Designing a minibinder against the endoribonuclease YbeY

The target is YbeY from Legionellales, a bacterial endoribonuclease, and the sequence used here may cover just one domain of the protein.

Target sequence: MLCGLLSSHHKMQCDTRLYRKLLRLMKAPTIDLLHHTSSVVGPTLSLLNDWINAACNIAEPITQSDPSINKTLTVVITHHDAMVELNHTFRQKDRSTNVLSFPDEPLPGEIPSSWGDVVFCHETIEIEAEDLQIPVMHHYAHLTVHGWLHLLGYDHENDKDASIMESLETKILHTLGIPNPY

The starting binder has 69 residues and meets the target with two helices: QTAQEKEVFLEAMIRAIKRAIVQLEVRIAEARREGEDDEEDEEDEERLERLLEKLEKLKEKLAEVKKEQ

This is the structural model for those sequences.
Amino acid sequence: MLCGLLSSHHKMQCDTRLYRKLLRLMKAPTIDLLHHTSSVVGPTLSLLNDWINAACNIAEPITQSDPSINKTLTVVITHHDAMVELNHTFRQKDRSTNVLSFPDEPLPGEIPSSWGDVVFCHETIEIEAEDLQIPVMHHYAHLTVHGWLHLLGYDHENDKDASIMESLETKILHTLGIPNPY
Amino acid sequence: QTAQEKEVFLEAMIRAIKRAIVQLEVRIAEARREGEDDEEDEEDEERLERLLEKLEKLKEKLAEVKKEQ
């Protein structure tokens, strides 16, 4: 019995070790949720874990890292005034204003311990969810998955890469019962 | 990314992490006062250790950025 892409109608158990290497399924990160101010808004740690676990079951990193290593993901929820400082810097680089992703850049020889950081502006996300007429937590879920895929190395700088990334986002959100955002 | 842009980001992250550390220290102190030692308390202590390490790394990166100016 050939495993994976050459499947047949014959009921045969294949060696899952090779199959898993081809899929490159990854271990979910340990998530540290931070609030830049004392105001506790946005998704709970439990929701973030649900969303990231769903993403890790479907998407593999493009970057050359060992997906079995337990690494952290830092999620920061910030507000408009604090984000203005960040947006001034990063909007000029054609980055999203609702979410910013900062991949970790370890020093040469350092063992990577972090995927990096995802930073949300809560007020922008609320306004966008209202404009789109969707639940704010569905919008957060989409942006969380989006920011995570950026840390895994996906981008959307051309139509082909954007299509790949949007397809992954849609597939992941579907497993969470969240409608296609596109 | 300019040194100023990196400095603003690092300072924002450091502020967020310091806030989270204070909140965890309060939770851990409250749990110790109540005489409990359960799985949630162990997770808080592990998270505190991770945040302290990240804070130290961010402070080092901030110092490096300031020297480039």

The site combines a hydrophobic stretch, including the target's L34, V76, F90 and F102, with the acidic residues D32, D104, E110 and D117. The binder's first helix lies mostly along the hydrophobic part, while its second presents lysines and arginines to the acids. Every structure and outcome here is a computed prediction, with no experimental check. Each design is made from the running best and compared with it, beginning with the starting binder.

The first design changes Q to V at position 1, where the binder's glutamine rests against the target's F90. The mutation is predicted to be tolerated, with no clear gain, so the running best stays. Valine also touches F90, suggesting that this terminal contact does not need an amide.

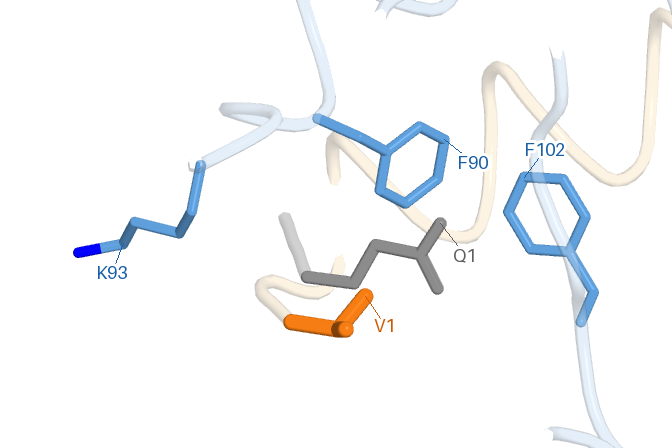
Q to V at position 1 near the target's F90, K93 and F102, with the old side chain gray, the new one orange and target residues blue. Only one of the repeated predictions is pictured each time, with dashes for its possible hydrogen bonds; the text counts only contacts that most of the models share.

Next come F to W at position 9, I to F at position 17 and A to K at position 20, all in the first helix. F9 packs against the target's F102, I17 meets L34, and A20 only grazes L34. Together they are predicted to be damaging. The binder has no reliable placement on the target. All three side chains grow, so crowding is plausible, but no single mutation can be blamed.

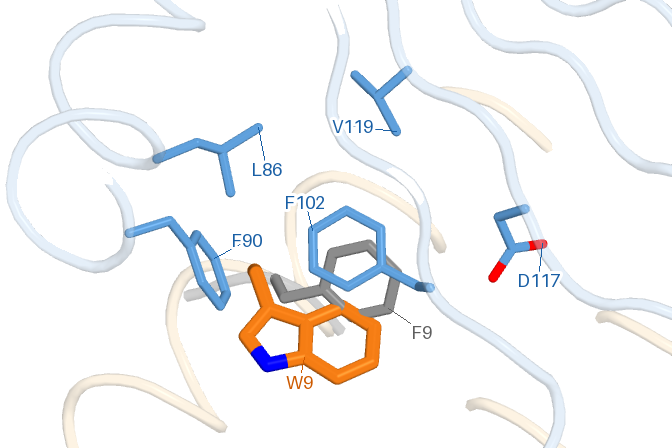
F to W at position 9, overlaid on the earlier pose, with the target's F90, F102 and D117.

Another design changes R to Y at position 19. This arginine hydrogen-bonds to the backbone of the target's H36 and lies against H36 and T37. The prediction is essentially neutral, and R19 stays. Tyrosine keeps only the T37 contact, and the binder's R47 loses its hydrogen bond to the backbone of the target's L33. Neither hydrogen bond appears essential.

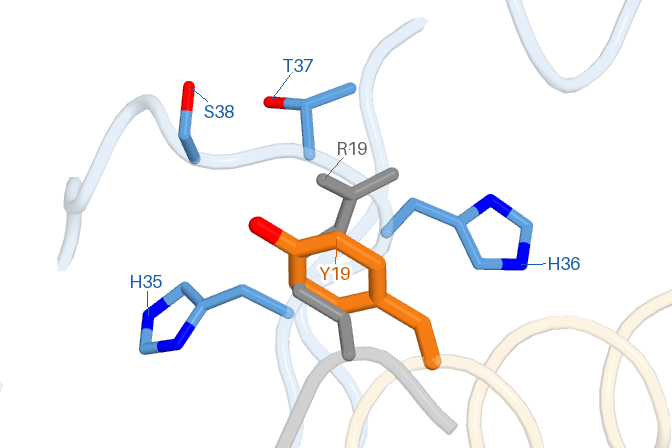
R to Y at position 19 beside the target's H36, T37 and S38.

In the second helix, K57 forms a salt bridge with the target's E110 and a hydrogen bond with S113. Changing K to Q at position 57 is predicted to be damaging, and the complex becomes uncertain. Glutamine can donate hydrogen bonds but is shorter and uncharged, so the lost pairing with E110 is a likely cause.

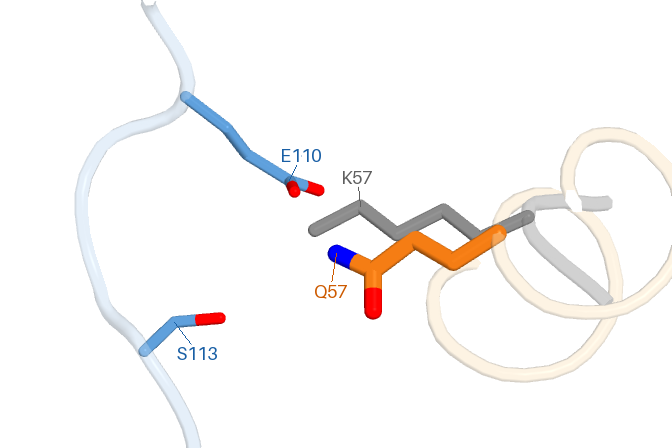
K to Q at position 57 with the target's E110 and S113.

The following design changes F to E at position 9, where the binder's ring meets the target's F102. This is predicted to be damaging. No dependable pose emerges, probably because a carboxylate replaces the ring in hydrophobic surroundings, close to the target's acidic D117.

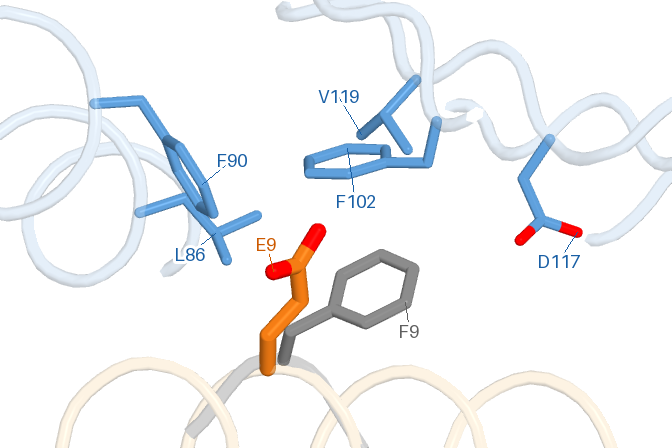
F to E at position 9, overlaid on the earlier pose, among the target's L86, F90, F102 and D117.

The binder's A12, in the first helix, just brushes the target's H36. A change of A to Q at position 12 is predicted to be damaging, leaving the binding arrangement unresolved. The target's A82 and L86 lie nearby, and a polar amide may give up water there without finding hydrogen-bond partners.

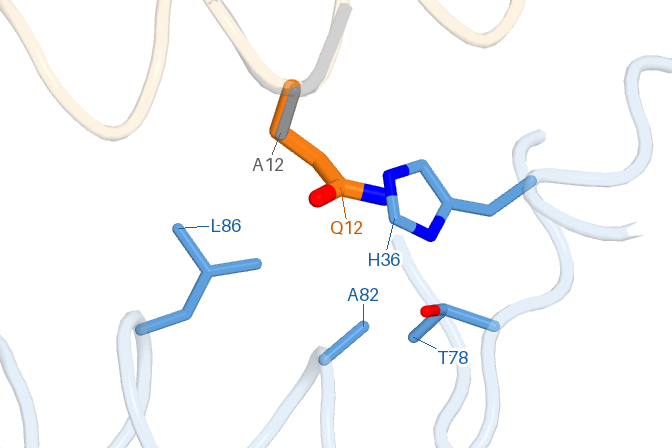
A to Q at position 12, overlaid on the earlier pose, near the target's H36, T78, A82 and L86.

Then comes L to Y at position 58, where the second helix's leucine has no consistent contact with the target. The mutation is predicted to be strongly advantageous, and this design becomes the running best. Tyrosine hydrogen-bonds to the target's D117, which leucine cannot do. Its neighbors also adjust: K54 gains a hydrogen bond to the target's T74, and K57 gives up S113 while reaching D104 and L107. The binder's K61 loses its bridge to D104, and R19 stops packing against H36. The new link to D117 probably helps seat the second helix.

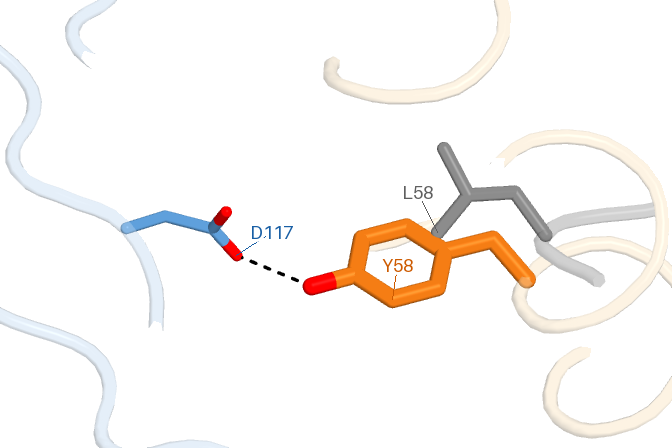
L to Y at position 58 with the target's D117.

With Y58 in place, a design combines E to K at position 5, F to G at position 9 and K to V at position 57. E5 touches the target's T89 and F90 and pairs with K93. F9 now contacts F90, F102 and D117, while K57 bridges D104 and E110 and lies against L107. The combination is predicted to be severely damaging, with no trustworthy pose. It reverses one charge, removes another and deletes a ring, and any of these could contribute.

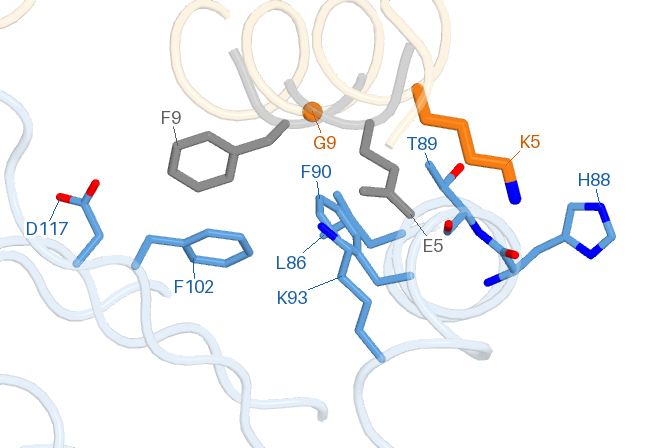
E to K at position 5 and F to G at position 9, overlaid on the earlier pose, near the target's T89, F90, K93 and F102.

The next mutation is I to V at position 17, where isoleucine now only skims the target's L34. The predicted effect is highly damaging. Valine skims L34 too, so the local contacts do not explain it. Farther away, the binder's K57 loses L107 and K61 loses its salt bridge to E105, which may reflect a shift in how the helices sit together.

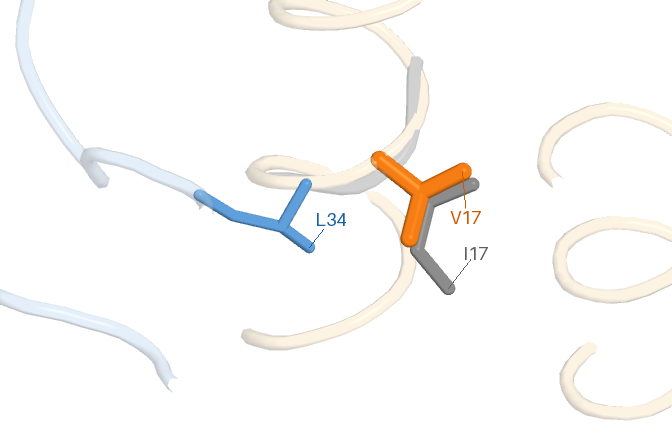
I to V at position 17 beside the target's L34.

In the same helix, M13 packs against the target's V76 and D117. Changing M to I at position 13 is predicted to be very damaging. Isoleucine contacts F102 and V119 instead, and the binder's F9 moves from D117 toward M83 and L100. The binder's L10 gains F102, but K6 loses its bridge to E105 and K54 its hydrogen bond to T74. A branched side chain seems to disturb a fit that flexible methionine allows.

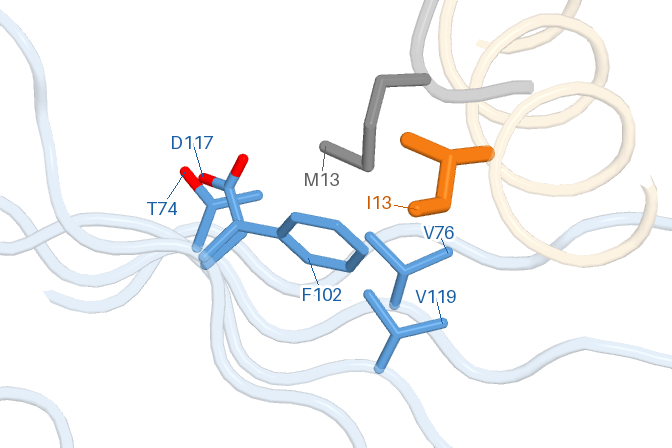
M to I at position 13 among the target's V76, F102, D117 and V119.

Another design changes K to R at position 57, where lysine pairs with the target's D104 and E110 and touches L107. The result is predicted to be damaging. Arginine keeps both salt bridges but loses L107, and the binder's K61 lets go of E105, although A16 gains H36. Taken with the glutamine result, this suggests that both charge and shape matter here.

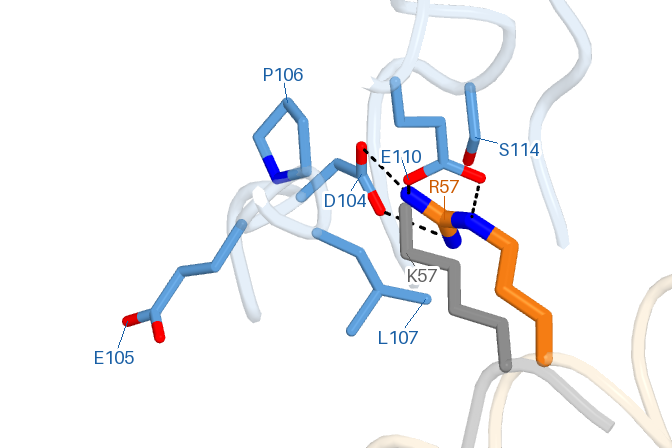
K to R at position 57 with the target's D104, L107 and E110.

Farther along the second helix, E60 leans on the target's L107. E to M at position 60 is predicted to be tolerated, leaving the running best unchanged. Methionine keeps the contact, and its greater hydrophobicity brings no evident benefit.

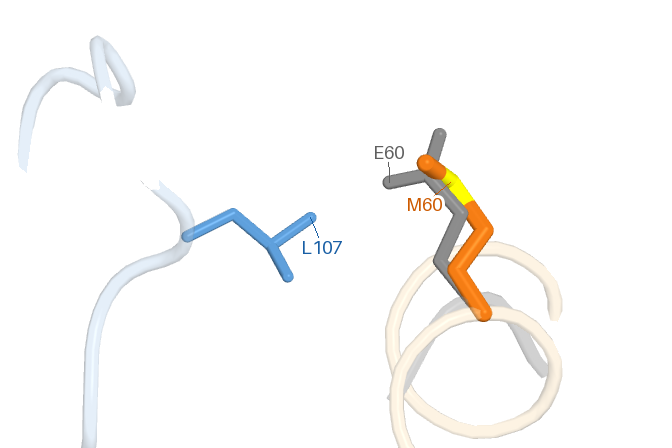
E to M at position 60 beside the target's L107.

The same glutamate, still against the target's L107, is next replaced by changing E to R at position 60. The prediction hardly moves, and E60 stays. Arginine makes only glancing contact with L107, while the binder's R19 regains its packing on H36. Since acidic, neutral and basic residues fare alike, this position probably contributes little.

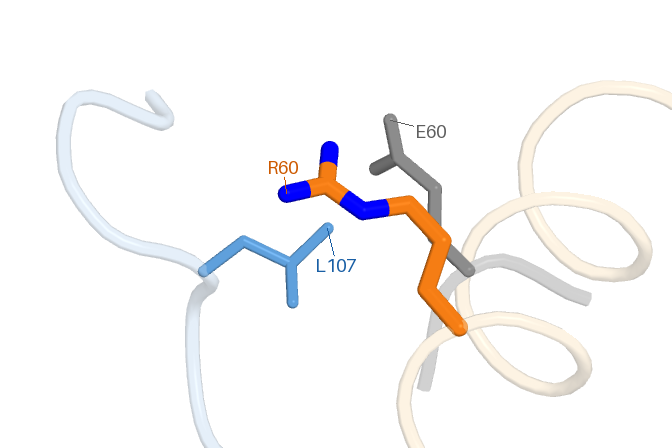
E to R at position 60 beside the target's L107.

The next design makes V to H at position 8, R to K at position 50 and K to W at position 61. V8 touches the target's E85 and L86, and R50 pairs with D32. K61 forms a salt bridge and a backbone hydrogen bond with E105 and lies against L107. This set is predicted to be heavily damaging, and the binder cannot be placed with confidence. Losing a positive charge beside the target's acidic loop may matter, but the three effects cannot be separated.

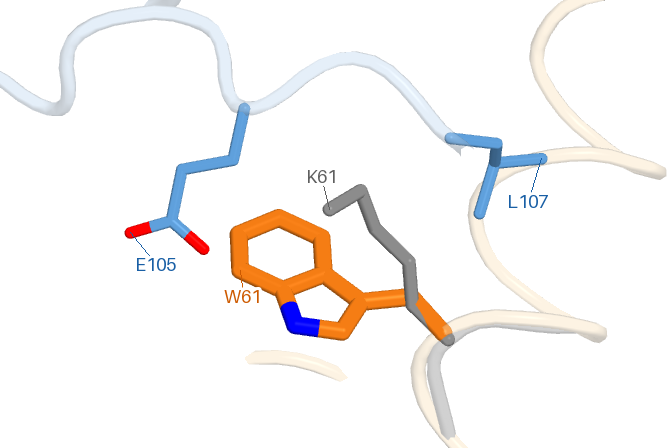
K to W at position 61, overlaid on the earlier pose, with the target's E105 and L107.

In the second helix, R47 forms a salt bridge with the target's D32. R to I at position 47 is predicted to be strongly damaging. Isoleucine makes no lasting target contact, and the binder's K61 loses its bridge to E105, while A16 gains H36. The binder's R50 also pairs with D32 but apparently cannot make up for R47.

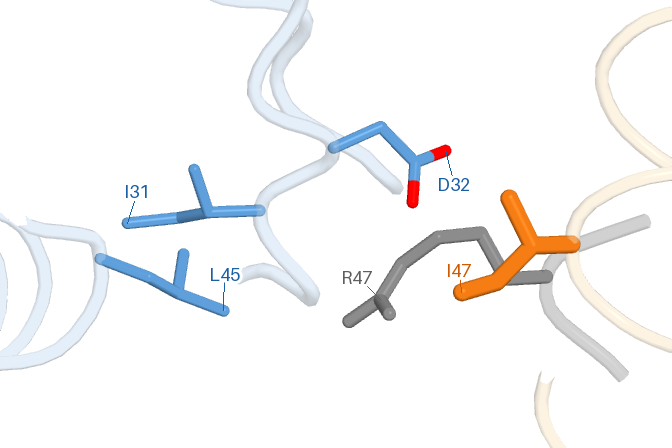
R to I at position 47 near the target's I31, D32 and L45.

A further design changes F to L at position 9, replacing the ring that sits against the target's F90, F102 and D117. The mutation is predicted to be severely damaging, and no convincing complex forms. Leucine is hydrophobic too, so the size and flat aromatic face of phenylalanine are probably what this spot needs.

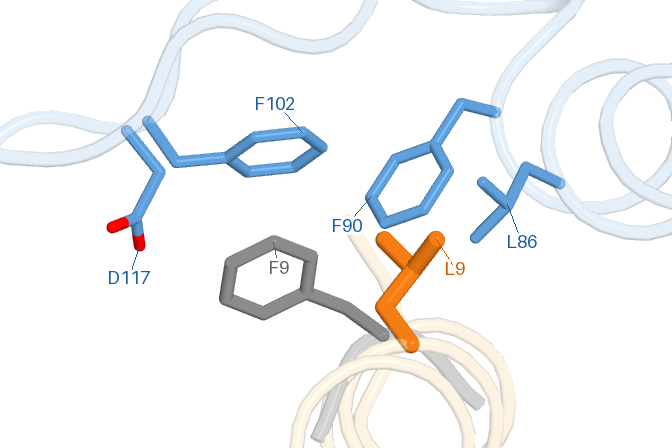
F to L at position 9, overlaid on the earlier pose, among the target's F90, F102 and D117.

Then comes A to F at position 12, where alanine lightly touches the target's H36 and L86. This is predicted to be advantageous and becomes the running best. The ring packs against H36, V76, T78, L86 and V119, and the binder's Y58 now also packs against D117. Alanine seems to leave a largely hydrophobic hollow empty, which phenylalanine fills and polar glutamine suits poorly.

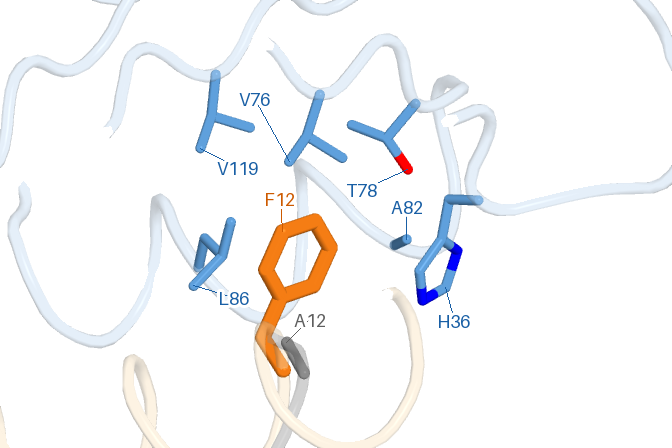
A to F at position 12 among the target's H36, V76, T78, L86 and V119.

Building on F12 and Y58, a design combines E to Q at position 5, A to V at position 16 and K to R at position 61. E5 rests on the target's T89 and F90, and A16 grazes L34, H36 and V76. K61 hydrogen-bonds to the E105 backbone and touches L107. The combination is predicted to be advantageous and is carried forward. Q5 adds a hydrogen bond to the T89 backbone, V16 packs properly where alanine grazed, and R61 bridges D104 and E110. Nearby, the binder's K57 trades D104 for S113, one of several contact shifts elsewhere. Each mutation is chemically plausible, but the credit belongs to the set.

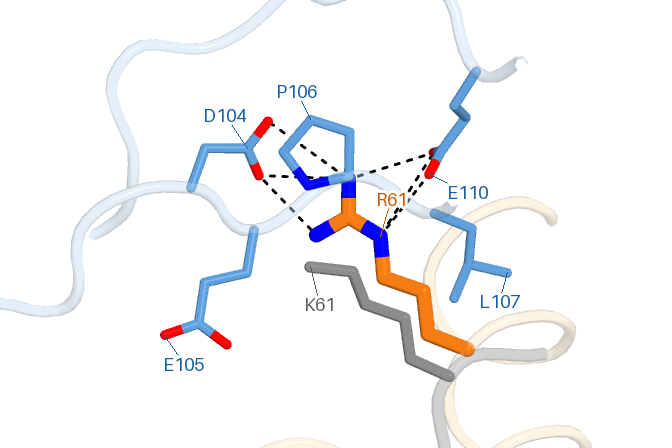
K to R at position 61 with the target's D104, E105, L107 and E110.

That design is the overall best, with a large predicted advantage over the start and a confidently modelled interface. It carries the new residues Q5, F12, V16, Y58 and R61.

Final sequence: QTAQQKEVFLEFMIRVIKRAIVQLEVRIAEARREGEDDEEDEEDEERLERLLEKLEKYKERLAEVKKEQ

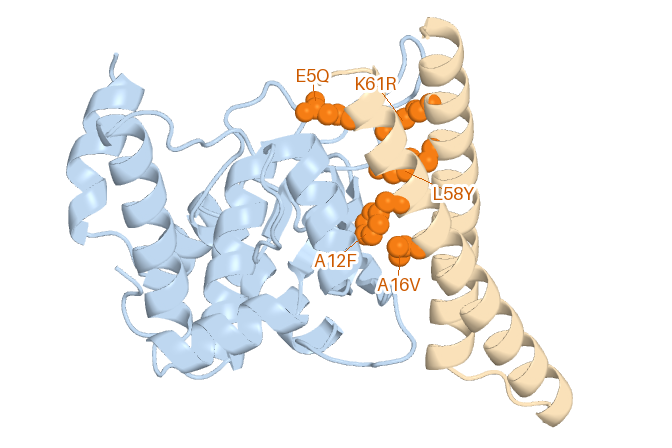
The final complex, with the target pale blue, the binder pale orange and the side chains that differ from the start as orange spheres.

The predictions favor a binder whose first helix fills the target's hydrophobic surface. That means phenylalanine at position 9 against F90 and F102, phenylalanine at 12 between H36, V76 and L86, methionine at 13 over V76, and isoleucine kept at 17. On the second helix, they favor partners for the target's acids: arginine at 47 for D32, lysine at 57 for E110, and tyrosine at 58 for D117. The binder's R50 and K54 add salt bridges, though neither is tested alone, and Q5, V16 and R61 are supported only as a group. Positions 1, 19 and 60 accept the substitutions tried. The predictions argue against polar residues in place of the rings at 9 and 12, against removing the charge at 47 or 57, and against assuming that a similar side chain will serve at 9, 13, 17 or 57.